# Designing a minibinder for a Luteibacter DUF4019 protein

A tyrosine stands on one helix of the target, a DUF4019 domain-containing protein from Luteibacter, offering a broad aromatic face to an 80-residue minibinder. All structures here are modelled, and their effects on binding are computed rather than measured.

Target sequence: MARSGTRGYAAVDNLGKMRALAEFLTIGPGIDTPLRSIDSAVATATHWVELSNTHQAEAMWEAADILMRDRVPLADWLRYLIGLRAQLGRFRARDWFEITRVVDPKGLPEGDYLNVVFHARYSQGDVQESISLAPVQGGWSPVGYVIRPVQPDTRGREDEQAF

Starting binder: MIDDGDIFAIYFYLQRGFSPEEVLEKLEEKYGDIDYDELDEKLEFLSKLSILFLFFGFDEEEADEFREKIEKFRNLVRER

Predicted starting complex, target first:
Amino acid sequence: MARSGTRGYAAVDNLGKMRALAEFLTIGPGIDTPLRSIDSAVATATHWVELSNTHQAEAMWEAADILMRDRVPLADWLRYLIGLRAQLGRFRARDWFEITRVVDPKGLPEGDYLNVVFHARYSQGDVQESISLAPVQGGWSPVGYVIRPVQPDTRGREDEQAF
Amino acid sequence: MIDDGDIFAIYFYLQRGFSPEEVLEKLEEKYGDIDYDELDEKLEFLSKLSILFLFFGFDEEEADEFREKIEKFRNLVRER
Repeated sequence: MARSGTRGYAAVDNLGKMRALAEFLTIGPGIDTPLRSIDSAVATATHWVELSNTHQAEAMWEAADILMRDRVPLADWLRYLIGLRAQLGRFRARDWFEITRVVDPKGLPEGDYLNVVFHARYSQGDVQESISLAPVQGGWSPVGYVIRPVQPDTRGREDEQAF
Repeated sequence: MIDDGDIFAIYFYLQRGFSPEEVLEKLEEKYGDIDYDELDEKLEFLSKLSILFLFFGFDEEEADEFREKIEKFRNLVRER
């Protein structure tokens, strides 16, 4: 599963740079490194957020970590996703571009949590999709999904059509 | 009339730097006649979600900013 070298040269964070280097140095399968853990985080986030794009919002909630399910009732989750889809329109594509690490966040069990950020294109515009992951034995478990604008300001402020 | 897509558009518009007054004017231009009590009720859902989503990237300040922006907008709506 090799991505082109373009990703390594266009790295948007330190993890991207480390991943490109580690892939260059890695000789064989089965080596358990931080970069393999990062790859599984990206895969987990991707599979989970794709449920939102394939009309599987209940399955998405069911697949979320207990930390999220205890805090977000299913009905509120469904309304949240319906509202996001109404605003964003049809899904076009997403590209992973950033991972950030949060160590021992307040109010959660101790551990190394991750935010996996995608640049996503929808018919109504581009956004950043952030998927938050809790550490679990053997991998990652989704605990949050947040959408942010890609550009907080635009030239000329011609965005009246947002409604 | 105003749907959940509009509610999230309000949030995104505020994130782009439009003032609450500008956003409300745009919304009023689109709909012409707004049930402001119904609008405030729908905005309460977003405030509830921000509390429920303490994990906006595990950044409490960002979650609080989301709530604050929505509450500032709700104050304008309540004043109508």

That tyrosine is target Y80. Mutations always refer to the binder, and each variant is compared with the baseline, the best design so far.

## Y13R and F55G

Do Y13R and F55G compromise binding?

Result: Yes, predicted binding suffers. Binder Y13, in helix 1, lies against target D159, A162 and F163, while loop residue F55 only grazes target V143 and V146. Both rings go, but the variant has no reliable pose to show which matters.

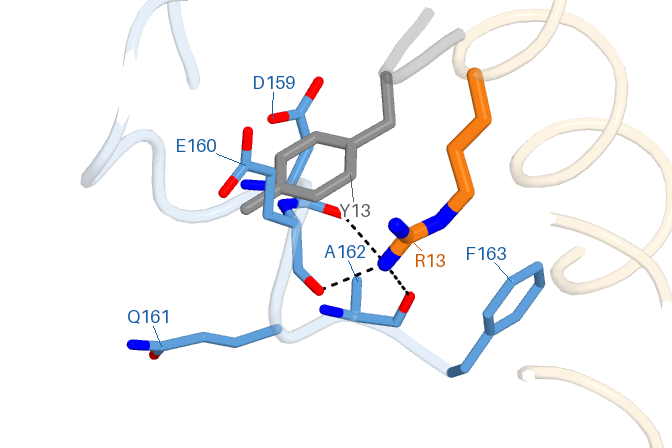
Y13R near target D159, A162 and F163, with the old side chain gray, the new one orange and target residues blue. Throughout, dashed lines are the polar contacts of just the one model drawn; the text follows the consensus of the predictions, so the two can differ.

## F8P and F58M

Do F8P and F58M make the binder stickier?

Result: No, it is predicted to be less sticky. Binder F8 rests on target Y80, G83 and L84, and F58 fills a largely hydrophobic pocket including target V102, P105 and V143. The new pose is uncertain, but proline may disrupt helix 1 and methionine may fit the pocket less well.

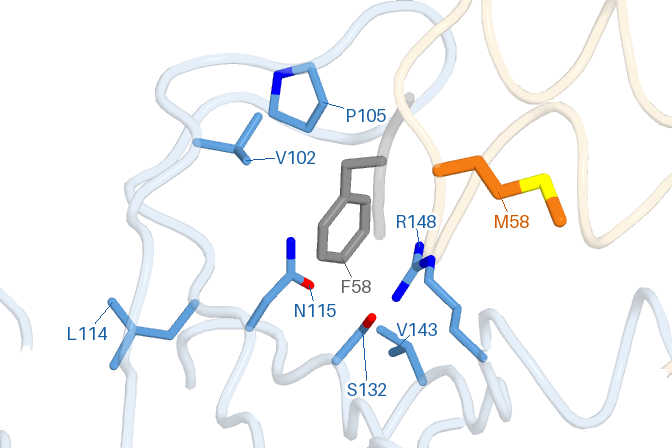
F58M, laid onto the earlier pose, near target V102, P105 and V143.

## F8R and E62Q

How do F8R and E62Q affect the bound state?

Result: It is predicted to be greatly destabilised. Arginine brings charge to the nonpolar patch around target L84, and glutamine removes the charge that pairs binder E62, in helix 4, with target R148. Either could hurt, though no dependable pose emerges.

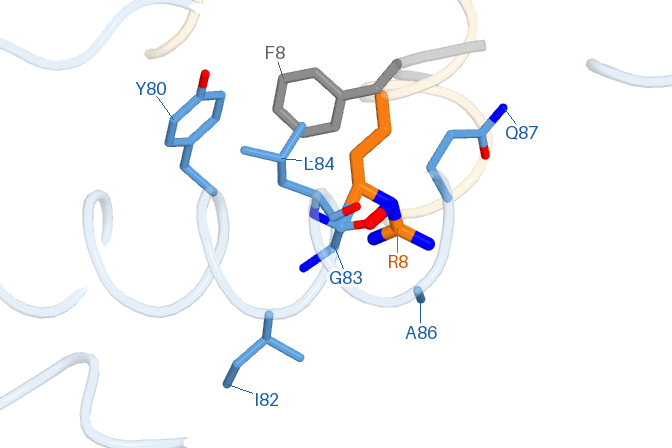
F8R near target Y80, G83 and L84.

## F8Y and K30Y

Do F8Y and K30Y strengthen or weaken the complex?

Result: They weaken it greatly in the model. Binder Y8 adds a hydroxyl that may be awkward to bury against the target helix, and Y30 replaces a helix 2 lysine touching target F163. The pose is too uncertain to settle the cause.

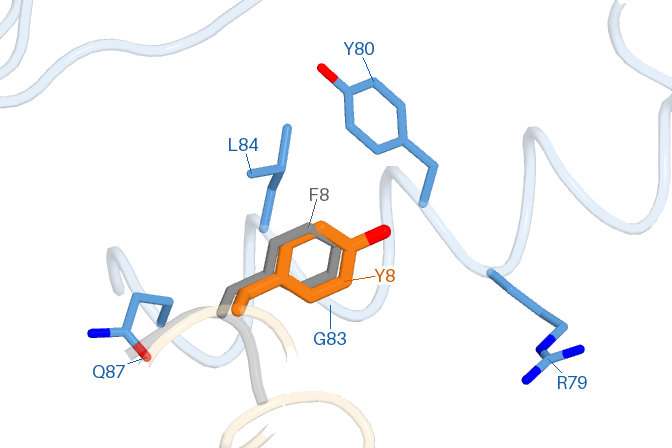
F8Y near target Y80, G83 and L84.

## F8I and R16K

Is binding lost with F8I and R16K?

Result: No, predicted binding improves. Binder I8 keeps target Y80, G83 and L84 and adds Q87, suggesting that a compact, branched side chain suits this surface. Binder K16 trades arginine's contact with target P152 and salt bridge to D159 for packing on P149. The gain comes despite lost backbone hydrogen bonds from binder F56 and G57. Both mutations enter the baseline.

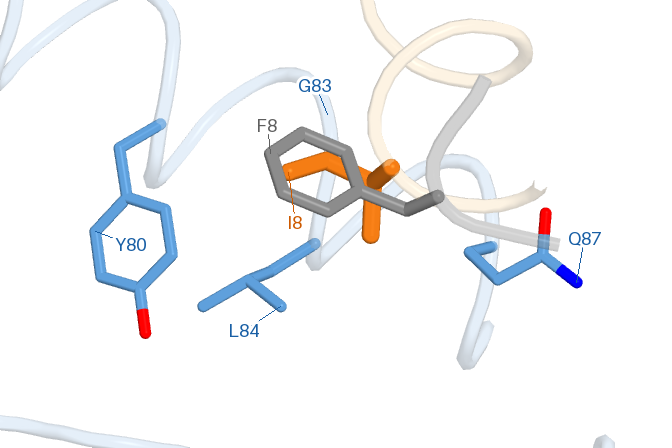
F8I near target Y80, G83, L84 and Q87.

## E29K and L52A

Do E29K and L52A compromise binding?

Result: No, they are a predicted improvement. Binder position 29 makes no lasting target contact with either charge, and loop position 52 only brushes the target before and after. Binder L49 now reaches target V72, and G57 regains its hydrogen bond to target N115, so the smaller alanine may let the loop settle. Both mutations are kept.

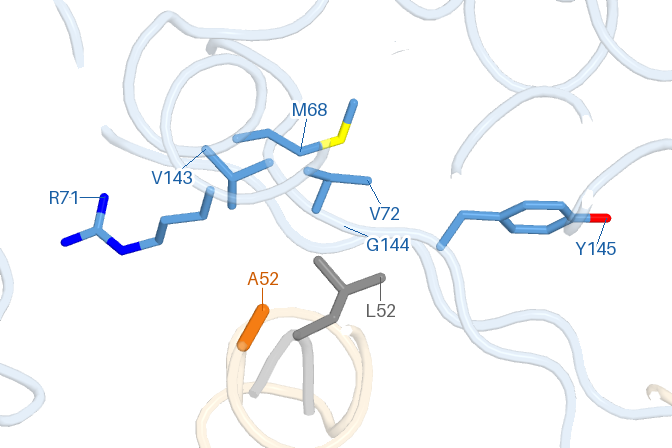
L52A near target R71 and V72.

## D4E and F12L

Do D4E and F12L make the binder stickier?

Result: Yes, it is predicted to be stickier. The longer binder E4 keeps target R79 and reaches I82. Binder L12 gives up target L84, Q87 and L88, retains I147 and adds P149. Binder Y11 and F56 gain packing on target I147 and V146, perhaps because less bulk allows a closer approach to that strand. Both mutations join the baseline.

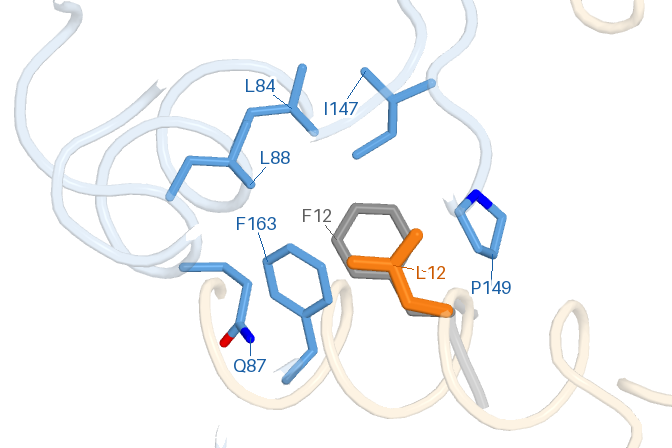
F12L near target L84, I147 and P149.

## L27I and F55P

How do L27I and F55P affect the bound state?

Result: It is predicted to be destabilised. Binder position 27 stays off the interface. In this baseline, binder F55 sits against target Y80 and Y145; proline loses both and the pose shifts, plausibly for want of that aromatic packing.

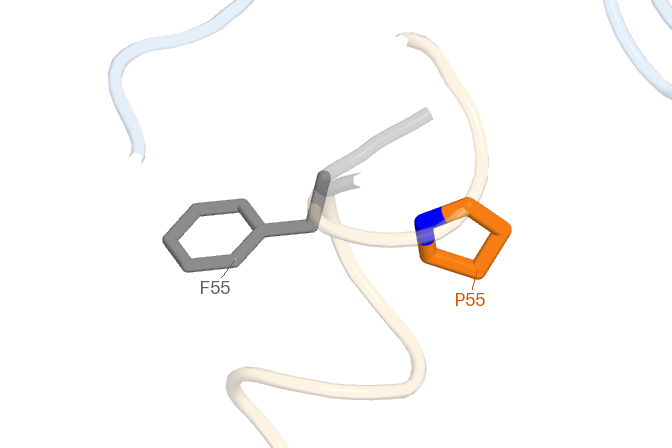
F55P, with the old binder laid onto the new pose and no target residue close enough to draw.

## K16N and F55L

Do K16N and F55L strengthen or weaken the complex?

Result: They weaken the modelled complex. Binder N16, shorter and neutral, keeps target P149 but loses the acidic D153. Binder L55 leaves the two target tyrosines for R71 and L108, suggesting that hydrophobicity alone does not hold it in place.

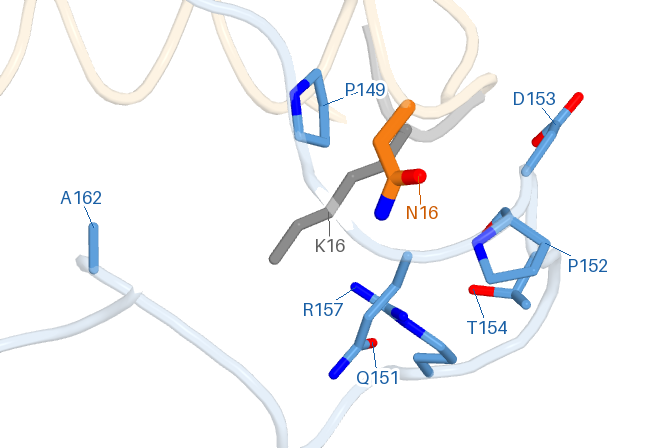
K16N near target P149 and D153.

## K16R and F55Y

Is binding lost with K16R and F55Y?

Result: Yes, predicted binding declines. Binder R16 retains the charge yet also loses target D153. Binder Y55 moves to target K106 and G107 as the pose shifts, so its hydroxyl may fit poorly where phenylalanine sat.

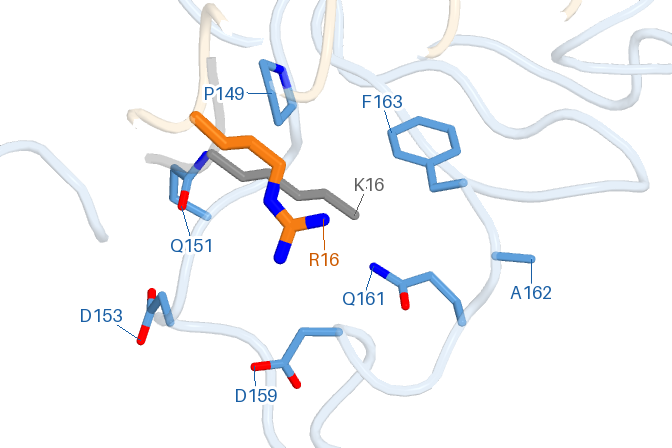
K16R near target P149 and D153.

## F58Y and E62I

Do F58Y and E62I compromise binding?

Result: Yes, predicted binding is severely compromised. Binder Y58 leaves the pocket for target V146, and I62 cannot form the salt bridge to target R148. The pose shifts, probably because two anchors go together.

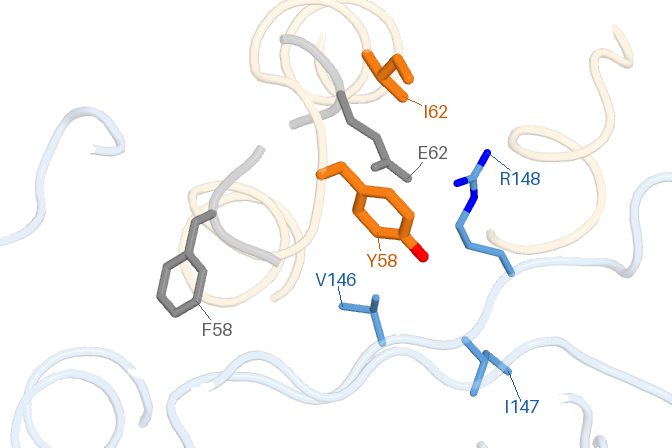
F58Y and E62I near target V146 and R148, with the old binder laid onto the new pose.

## K16N and L54F

Do K16N and L54F make the binder stickier?

Result: No, it is predicted to be less sticky. Binder N16 loses target D153 but hydrogen bonds to E158. In the loop, binder F54 keeps target R71 while exchanging L67 and L108 for M68 and V143. These trades do not clearly explain the decline.

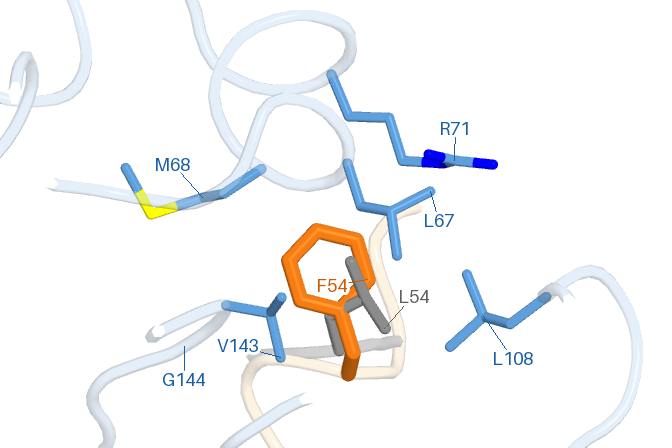
L54F near target L67, M68, R71, L108 and V143.

## G5A and K16M

How do G5A and K16M affect the bound state?

Result: It is predicted to be strongly destabilised. Binder A5 presses on target A86 and Q87, which glycine hardly touches, while uncharged M16 loses target D153. The salt bridge from binder E22 to target R155 also goes. The added methyl may crowd the helices, or the missing charge may matter.

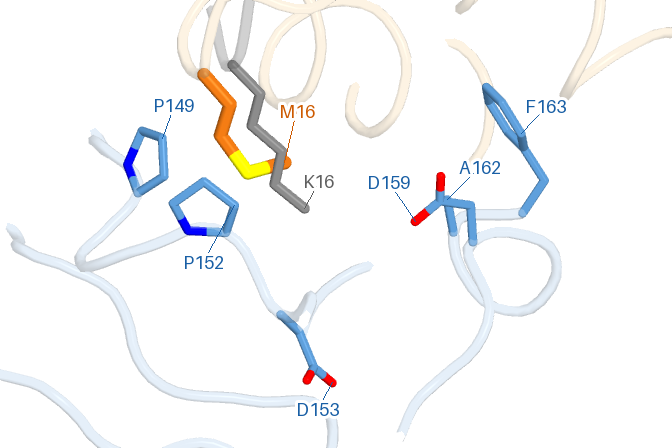
K16M near target P149 and D153.

## F18Y and E60Q

Do F18Y and E60Q strengthen or weaken the complex?

Result: Neither; predicted binding is about the same. Binder loop position 18 only skims the target with either ring. Binder Q60 gives up a salt bridge to target K106, which may be dispensable or offset by a new one between binder E4 and target R79. The baseline stays.

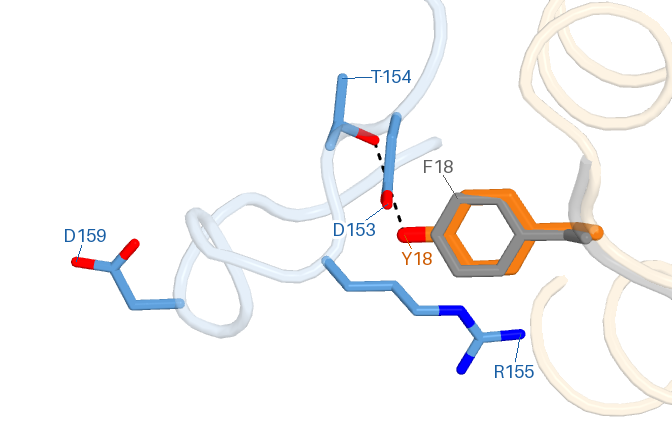
F18Y near target D153 and R155.

## F58W and D59T

Is binding lost with F58W and D59T?

Result: Yes, predicted binding falls sharply. Binder position 59 has no stable target contact either way. Binder W58 leaves the pocket for target R148, and the pose shifts. Tryptophan is probably too large, although losing D59 could also alter the loop.

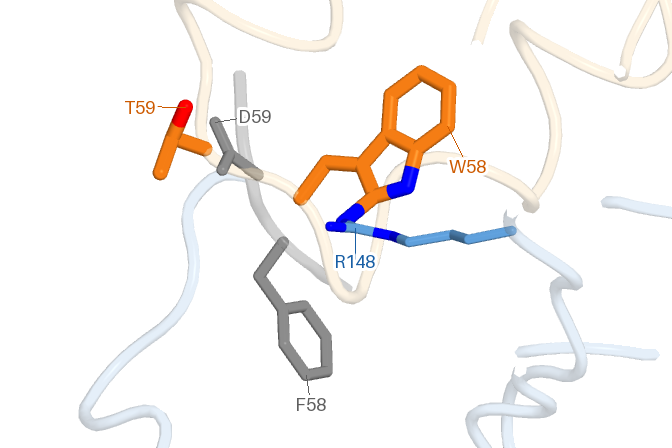
F58W and D59T near target R148, with the old binder laid onto the new pose.

## Y13N and K16L

Do Y13N and K16L compromise binding?

Result: Yes, heavily, according to the prediction. Binder N13 still touches target F163 but offers no ring to pack with. Binder L16 loses target D153, and the bridge from binder E22 to target R155 disappears. Both may loosen the hold on the target's tail.

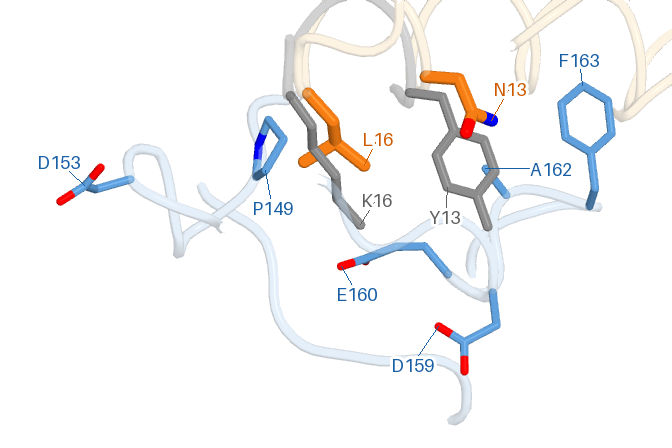
K16L and Y13N near target P149, D153 and F163.

## I8F and F55H

Do I8F and F55H make the binder stickier?

Result: No, it is predicted to be far less sticky. Binder F8 loses target Q87, and the more polar H55 leaves target Y80 and Y145. Binder L12 also slips off target I147. This fits a preference for I8 and F55 without separating their effects.

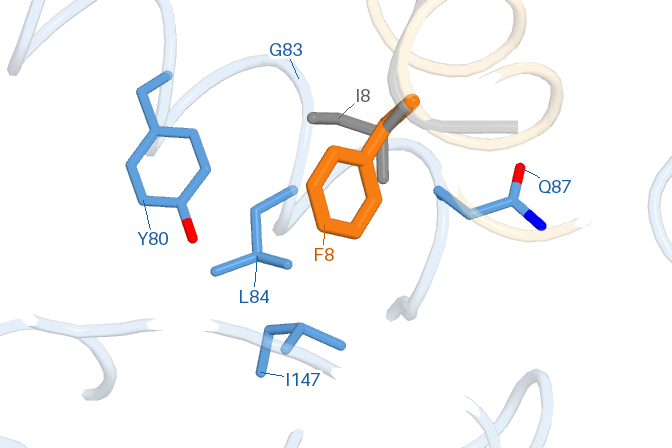
I8F near target Y80, G83, L84 and Q87.

## K26H and E60R

How do K26H and E60R affect the bound state?

Result: It is predicted to be greatly destabilised. Binder position 26 goes from grazing target D159 to packing on F163. Binder R60 replaces the salt bridge to target K106 with a like charge. The pose shifts and binder F55 leaves target Y80. Since neutral Q60 is tolerated in its variant, repulsion is a plausible cause.

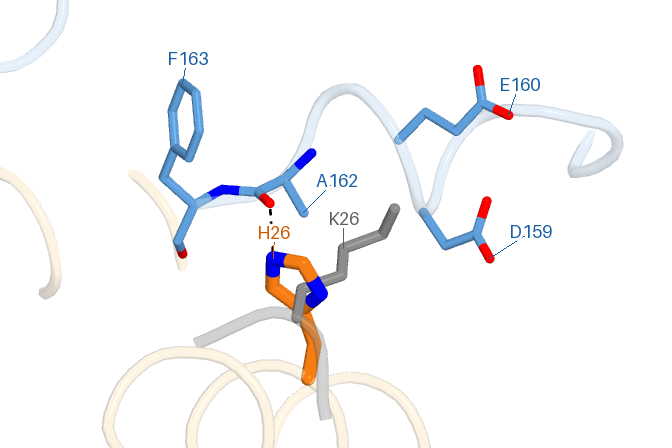
K26H near target D159 and F163.

## What this target wants

The best design carries D4E, F8I, F12L, R16K, E29K and L52A. Its modelled interface is confident, and its predicted binding is far better than the starting binder's.

Final binder: MIDEGDIIAIYLYLQKGFSPEEVLEKLEKKYGDIDYDELDEKLEFLSKLSIAFLFFGFDEEEADEFREKIEKFRNLVRER

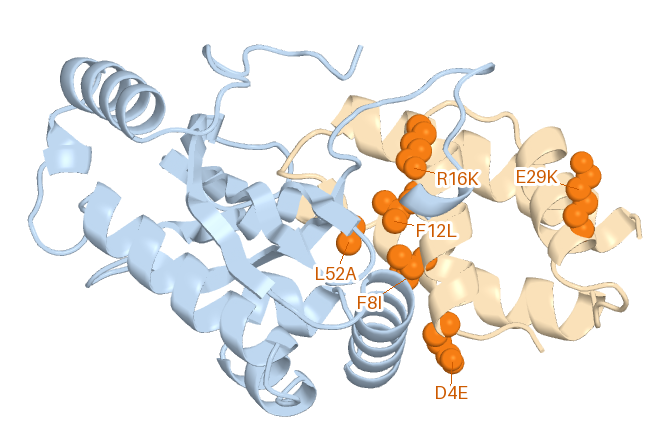
The final complex, with the target pale blue, the binder pale orange and side chains that differ from the start as orange spheres.

Because mutations come in pairs, individual preferences are inferences. In binder helix 1, the predictions favor medium-sized hydrophobic residues: I8 against the target's Y80 helix and L12 against target I147 and P149. They also favor keeping binder G5 small, Y13 aromatic beside target F163, and K16 beside target P149 and D153.

In the binder loop, they favor L54 against target L67 and L108, F55 against target Y80 and Y145, and F58 in the pocket around target V102 and V143. Backbone hydrogen bonds from binder F56 and G57 to target R148 and N115 support this stretch. Around it, binder E62, E22 and K48 complement target R148, R155 and D76.

The predictions argue against proline, charge or a hydroxyl at binder position 8, against replacing F55 or F58 even with other aromatics, and against a positive charge facing target K106.